User: A tryptophan in a loop is the most distinctive residue of this site on thioredoxin from Mycobacteriales.

The target sequence is: MVEAAAATFDAELQSSVPVLVDLWAPWCGPCRAMAPNLEKLAQQRAGRLKIVKLNVDQAPSSAARFHVQGIPLLVLHRDGREIGRLAGAVPLAQLQNWVDGQLSEVDR

The starting minibinder is: RNYTRREALEMLARIAERAIEIGEKGEATAGEKREVLRMMAEADRMSAGISFEERRLKNMIRYKLRRGEYEEMAEAARQLLELLRQ

Structure prediction before any mutation:
């Protein structure tokens, strides 16, 4: 799991595996509640999914490109393209199912 | 109670102006903290029509105020005022 800076964010999206971007901020309670779920997902999907954390206070221009309306926001990428979004904090099982479902749809 | 976007922006401007005053003197009394936090609570009730960037900067000001990071609070407040002028 990688924390991105504004200068390196575009490079972090360049990956041979899908990239899940977590848009968050320190003042966001639900964002902090999601952190253990993202940690577990990263462990469970190591080598098959890359998780990139983007702090919206430290990289506001990078965050703005997502047209974010609220945080937490998860944005899933494959081959450098956005393939899905999930807004809000969710239980780990729902997060797992959403990610796997998104990746199955684009494999068609 | 419904709030207009103009009422919300006026409250955000008041918050930012007070935060800059506090930040420039480098300290906050308990009364000043309560005043700003009270305005923050009112702005939270006005969430309709406030953009994500306006909310982000408001929340950053509150976070820095609570941590006593007054110079960073003032910088966030200056950014909020600049945003409100657009």
């Amino acid at each position: 799991m990688v924390e991105a800076a504004a200068a390196t964010f575009d490079a972090e999206l360049q990956s041979s595996v899908p990239v899940l971007v977590d848009l968050w901020a320190p003042w966001c309670g639900p964002c902090r509640a999601m952190a253990p779920n993202l940690e577990k997902l990263a462990q469970q999907r190591a080598g098959r999914l890359k998780i990139v954390k983007l702090n919206v206070d430290q990289a506001p221009s990078s965050a703005a490109r997502f047209h974010v309306q609220g945080i937490p926001l998860l944005v899933l990428h494959r081959d450098g393209r956005e393939i899905g979004r999930l807004a809000g904090a969710v239980p780990l099982a729902q997060l797992q199912n959403w990610v796997d479902g998104q990746l199955s749809e684009v494999d068609r | 109670r419904n709030y207009t976007r103009r009422e919300a922006l006026e409250m955000l401007a008041r918050i930012a102006e007070r935060a800059i005053e506090i930040g420039e003197k480098g300290e906050a009394t308990a009364g000043e903290k309560r005043e700003v936090l009270r305005m923050m609570a009112e702005a939270d009730r006005m969430s309709a029509g406030i953009s994500f960037e306006e909310r982000r900067l408001k929340n950053m000001i509150r976070y820095k105020l609570r941590r006593g990071e007054y110079e960073e609070m003032a910088e966030a407040a200056r950014q909020l005022l600049e945003l409100l002028r657009q």

How do they meet?

Model: Every structure here is modelled and every binding outcome is predicted from the modelled interface, not measured. The binder uses helix 3. Its R56, N59 and Y63 gather around that tryptophan, target W27. Binder R56 and M60 meet target D57, while binder F52 and R55 engage the target loop from V68 to I71.

User: In round 1, is R56->Y together with Y63->R an upgrade for the binder?

Model: No, it is predicted to be a large downgrade. Binder R56 lies against target W27 and V56 and forms a salt bridge with D57, and binder Y63 rests on target P26 and W27. The variant cannot be placed reliably. Losing either the charge pair or the ring contact could be responsible.

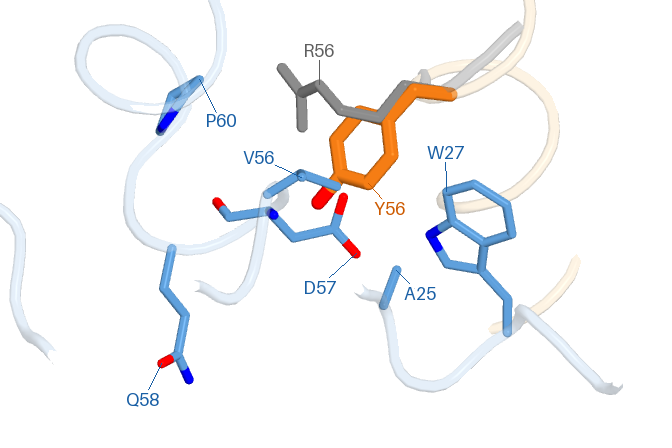
R56->Y is overlaid on the earlier pose near target W27, V56 and D57, with the old side chain gray, the new one orange and target residues blue. Here and below, any dashes link polar atoms that lie close in one sampled model; a bond that most other predictions lack is treated as absent in the text.

User: Does N59->R give better affinity than the best design so far, which is still the starting one?

Model: No, predicted affinity is much poorer. Binder N59 sits against target W27, and with arginine there no dependable binding mode emerges. A long, charged side chain may not fit where the compact amide does.

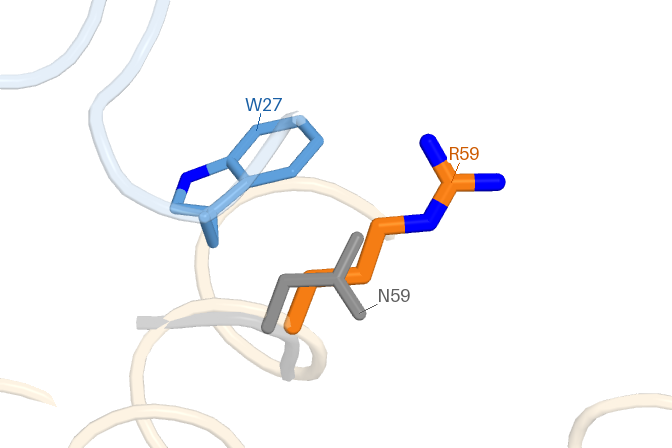
N59->R is shown beside target W27.

User: What consequence does Y63->F have for binding in round 3?

Model: Predicted binding becomes far weaker. Phenylalanine keeps the ring that binder Y63 lays on target P26 and W27, yet the complex becomes uncertain. Only the hydroxyl is removed, so it seems to matter, though the contacts do not show why.

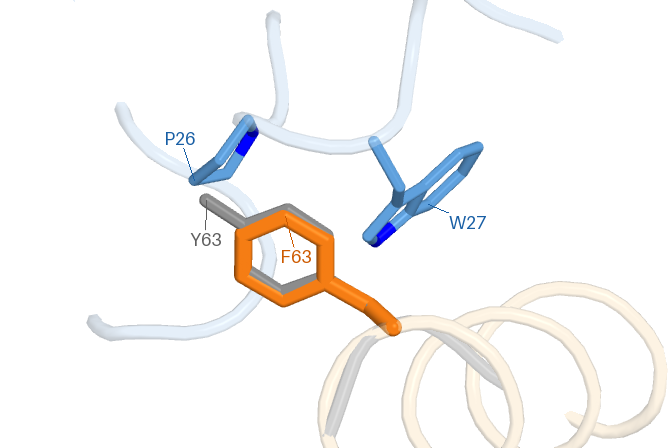
Y63->F is overlaid on the earlier pose beside target P26 and W27.

User: Would N59->F be a step backward?

Model: Yes, modelled binding worsens sharply. A ring could in principle stack on target W27, where binder N59 rests, but this variant finds no convincing position. Since arginine also fails here, limited room is a plausible explanation.

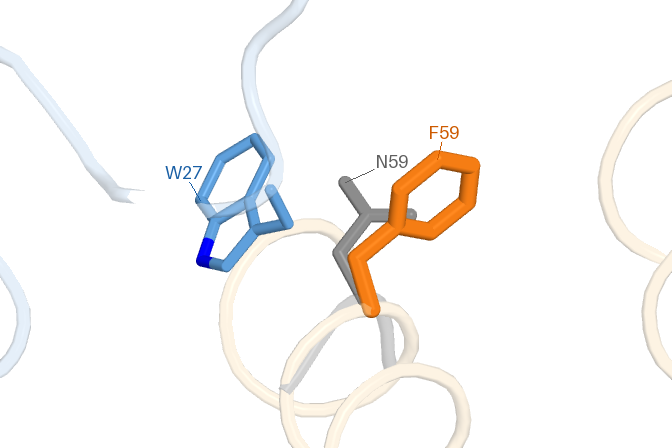
N59->F is superimposed on the earlier pose next to target W27.

User: Is R56->Y on its own an upgrade in round 5?

Model: No, the prediction is a steep downgrade. Tyrosine cannot reproduce the arginine's salt bridge to target D57, and its placement against target W27 and V56 is in doubt. This mutation is enough for a loss like that in round 1, which leaves the separate effect of Y63->R unknown.

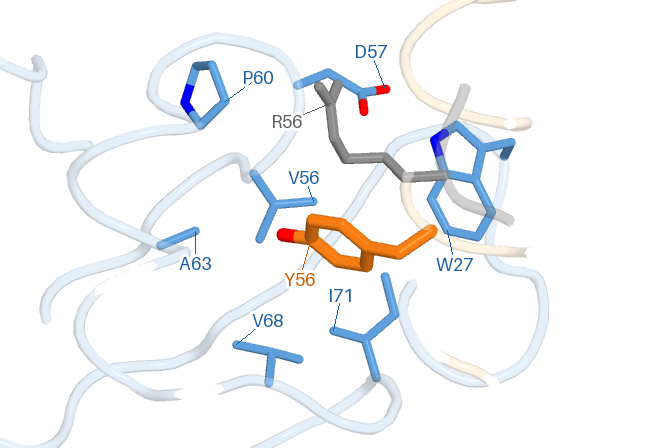
R56->Y is shown with target residues including W27, V56 and D57.

User: Do V36->I and M60->R together give better affinity than the best design so far?

Model: Yes, predicted affinity is better, and both mutations carry forward. Binder M60 simply lies against target D57, whereas R60 keeps that contact and adds a salt bridge. Binder position 36, in helix 2, makes no lasting target contact as valine or isoleucine. A positive charge beside the aspartate is the likelier source of the gain, but neither mutation is tested alone.

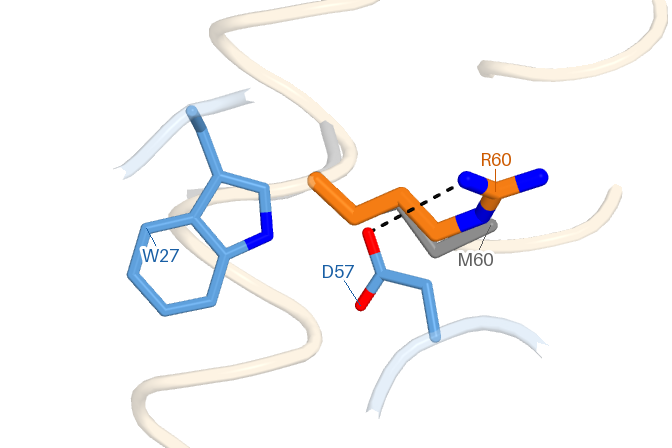
M60->R is shown with target W27 and D57.

User: What does Y63->V do to the binding of this new best design?

Model: Binding is predicted to become much weaker, and the binder's position is no longer well defined. Short, branched valine probably cannot cover target P26 and W27 as tyrosine does, and like phenylalanine it lacks the hydroxyl.

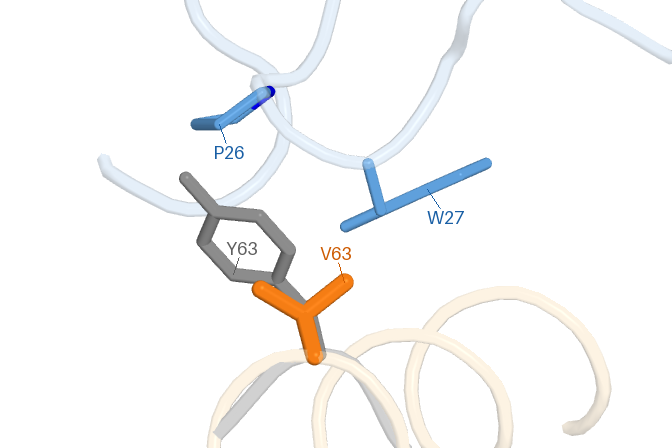
Y63->V is laid over the earlier pose near target P26 and W27.

User: Would F52->Y be a step backward in round 8?

Model: Yes, computed binding worsens greatly. Binder F52 nestles against target V68, Q69, G70 and I71, while the tyrosine variant has no trustworthy placement. The added hydroxyl may crowd this loop or be buried without a hydrogen-bond partner.

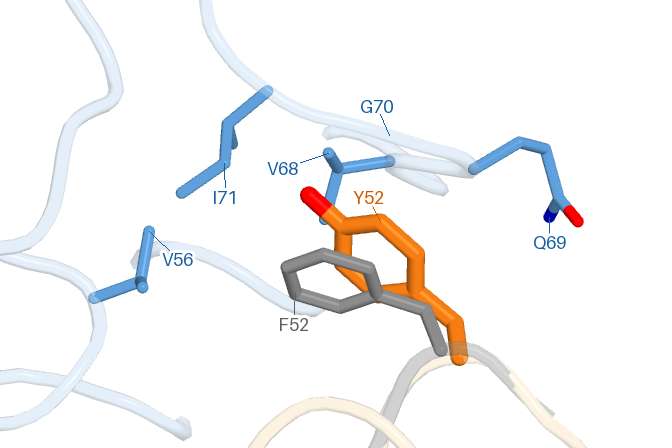
F52->Y is overlaid on the earlier pose by target V56 and V68 through I71.

User: Is F52->V an upgrade?

Model: No, it is a major predicted downgrade. Valine loses the phenylalanine's hold on target V68 through I71, makes no consistent contact elsewhere, and the binder sits differently. This suggests that the large nonpolar ring helps set the binder's orientation.

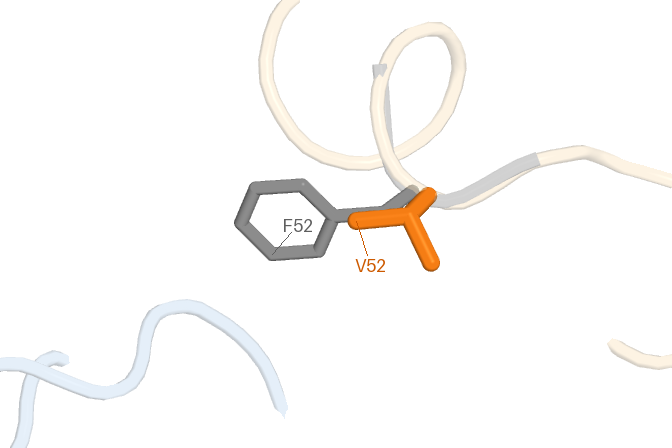
F52->V is shown with the old binder laid onto the new pose and no target residue close enough to draw.

User: In round 10, do E10->R and R18->K improve affinity over the best design so far?

Model: No, expected affinity is far poorer. Both positions are in binder helix 1 and neither steadily touches the target beforehand, yet the variant cannot be positioned with confidence. The contacts do not explain this loss.

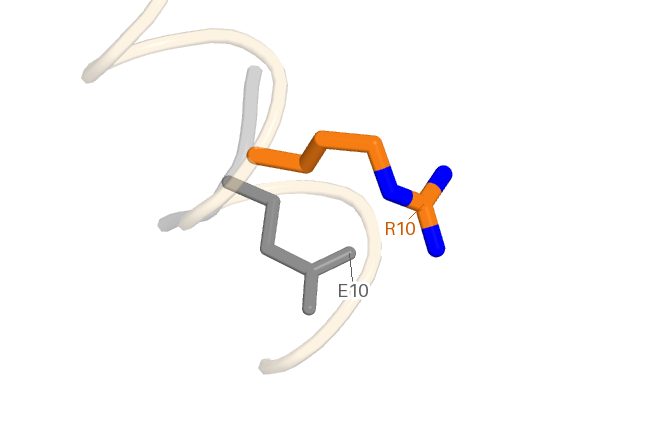
E10->R is overlaid on the earlier pose, with no target residue near enough to draw.

User: What happens to binding with R55->S and R56->K?

Model: It becomes far weaker in the prediction, with no reliable arrangement of the complex. Binder R55 hydrogen-bonds to the backbone of target Q69, which serine may be too short to reach. Lysine keeps the charge of binder R56 but lacks its flat guanidinium group, which may suit target W27 and D57. Either mutation, or both, could be responsible.

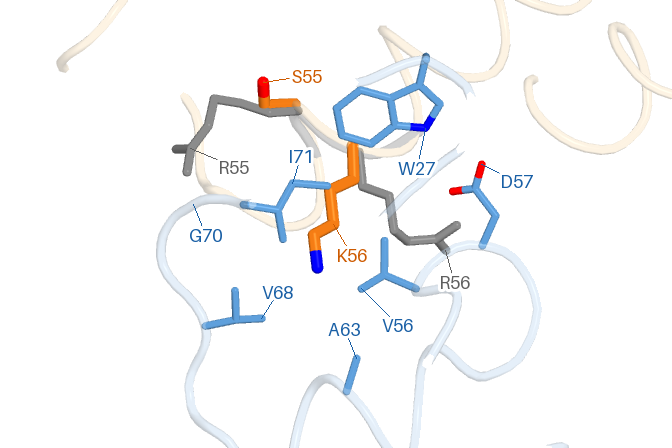
R55->S and R56->K are superimposed on the earlier pose near target W27, D57, V68 and G70.

User: Would F52->H with Y63->I be a step backward?

Model: Yes, predicted binding falls a long way, and the new contacts are uncertain. Histidine is smaller and more polar than the phenylalanine lying on target V68 through I71, and isoleucine offers no ring to target P26 and W27. Both ends of the contact patch change, so the effects cannot be separated.

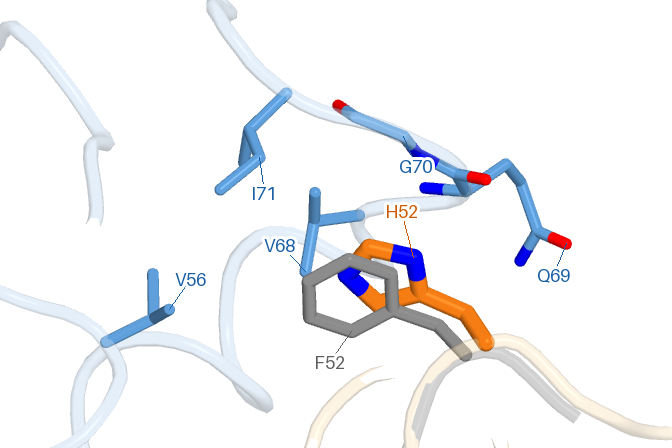
F52->H is laid over the earlier pose near target V56 and V68 through I71.

User: Is R56->Q an upgrade in round 13?

Model: No, it is modelled as a severe downgrade, without a dependable pose. Glutamine is polar but shorter and neutral, so it gives up the salt bridge to target D57 and perhaps the packing on target W27 and V56. Having binder R60 nearby apparently does not compensate.

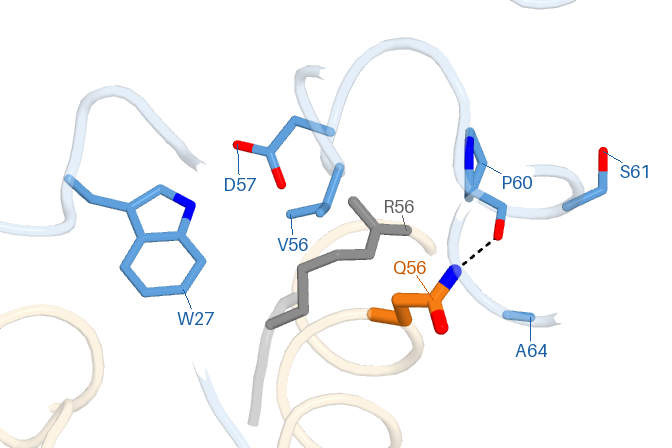
R56->Q is shown with target residues including W27, V56 and D57.

User: Does G49->A give better affinity than the best design so far?

Model: Yes, computed affinity is better, so G49->A is kept alongside V36->I and M60->R. This position in binder helix 2 has no persistent target contact before or after, so the contacts offer no explanation. Alanine favors helices more than glycine does and might steady the backbone leading toward binder F52.

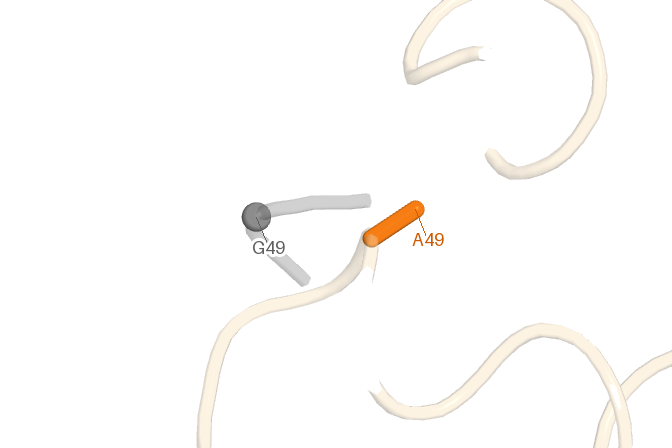
G49->A is shown with no target residue close enough to draw.

User: What consequence does E75->R have for binding?

Model: Predicted binding becomes much weaker. Binder E75, in helix 4, has no regular contact with the target, yet arginine there leaves the binding mode unresolved. Reversing the charge might disturb the binder's own electrostatics, but the contacts give no direct reason.

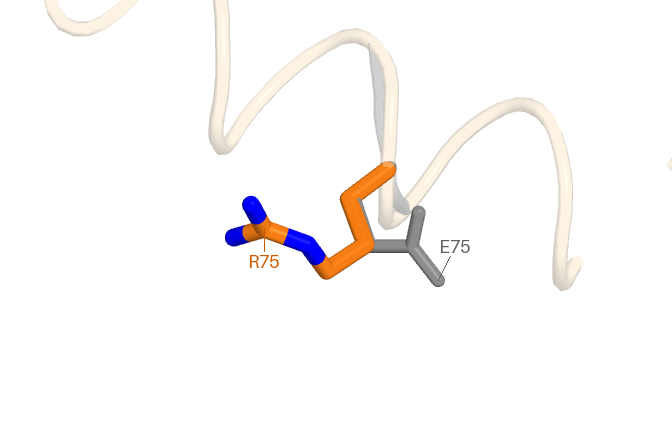
E75->R is overlaid on the earlier pose, with no target residue within drawing range.

User: Would E35->R be a step backward?

Model: No, the prediction is more like standing still, and the mutation is not kept. Neither glutamate nor arginine at this position in binder helix 2 stays in contact with the target. The same swap is costly at binder position 75, so its effect seems to depend on location.

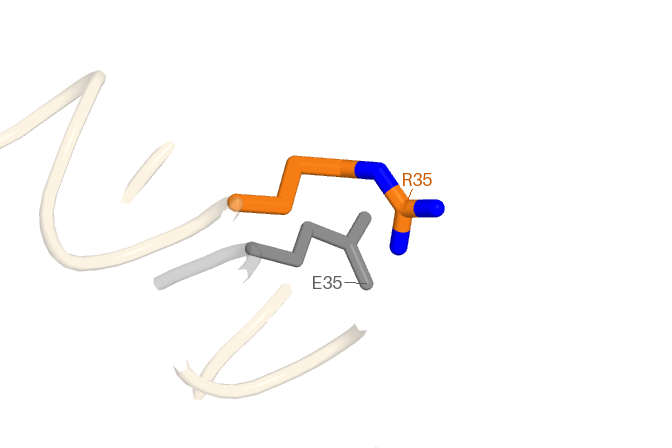
E35->R is shown with no target residue near enough to appear.

User: Which design is best overall?

Model: The one carrying V36->I, G49->A and M60->R. It is predicted to bind far better than the start, with a confidently modelled interface.

Its sequence is: RNYTRREALEMLARIAERAIEIGEKGEATAGEKREILRMMAEADRMSAAISFEERRLKNRIRYKLRRGEYEEMAEAARQLLELLRQ

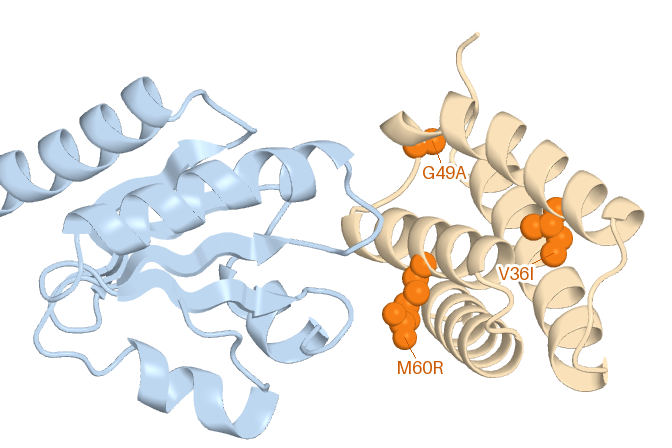
The whole final complex has the target in pale blue and the binder in pale orange, with the side chains from V36->I, G49->A and M60->R as orange spheres.

User: What does this target want from a binder?

Model: The predictions favor a helix lying across the target's loops with an aromatic residue at each end of the patch: phenylalanine at binder position 52 for target V68 through I71, and tyrosine at 63 for target P26 and W27. Between them, they favor a compact asparagine at binder position 59 against target W27, and arginines at 56 and 60 pairing with target D57. Binder R55 reaches the backbone of target Q69, although neither it nor R60 is tested alone. Away from the contacts, alanine is preferred to glycine at binder position 49.

They argue against bulky side chains at binder position 59, neutral replacements for R56, and even adding a hydroxyl to F52 or removing one from Y63. They also warn against treating positions outside the interface as free to change, since E75->R, and E10->R with R18->K, bring large predicted losses.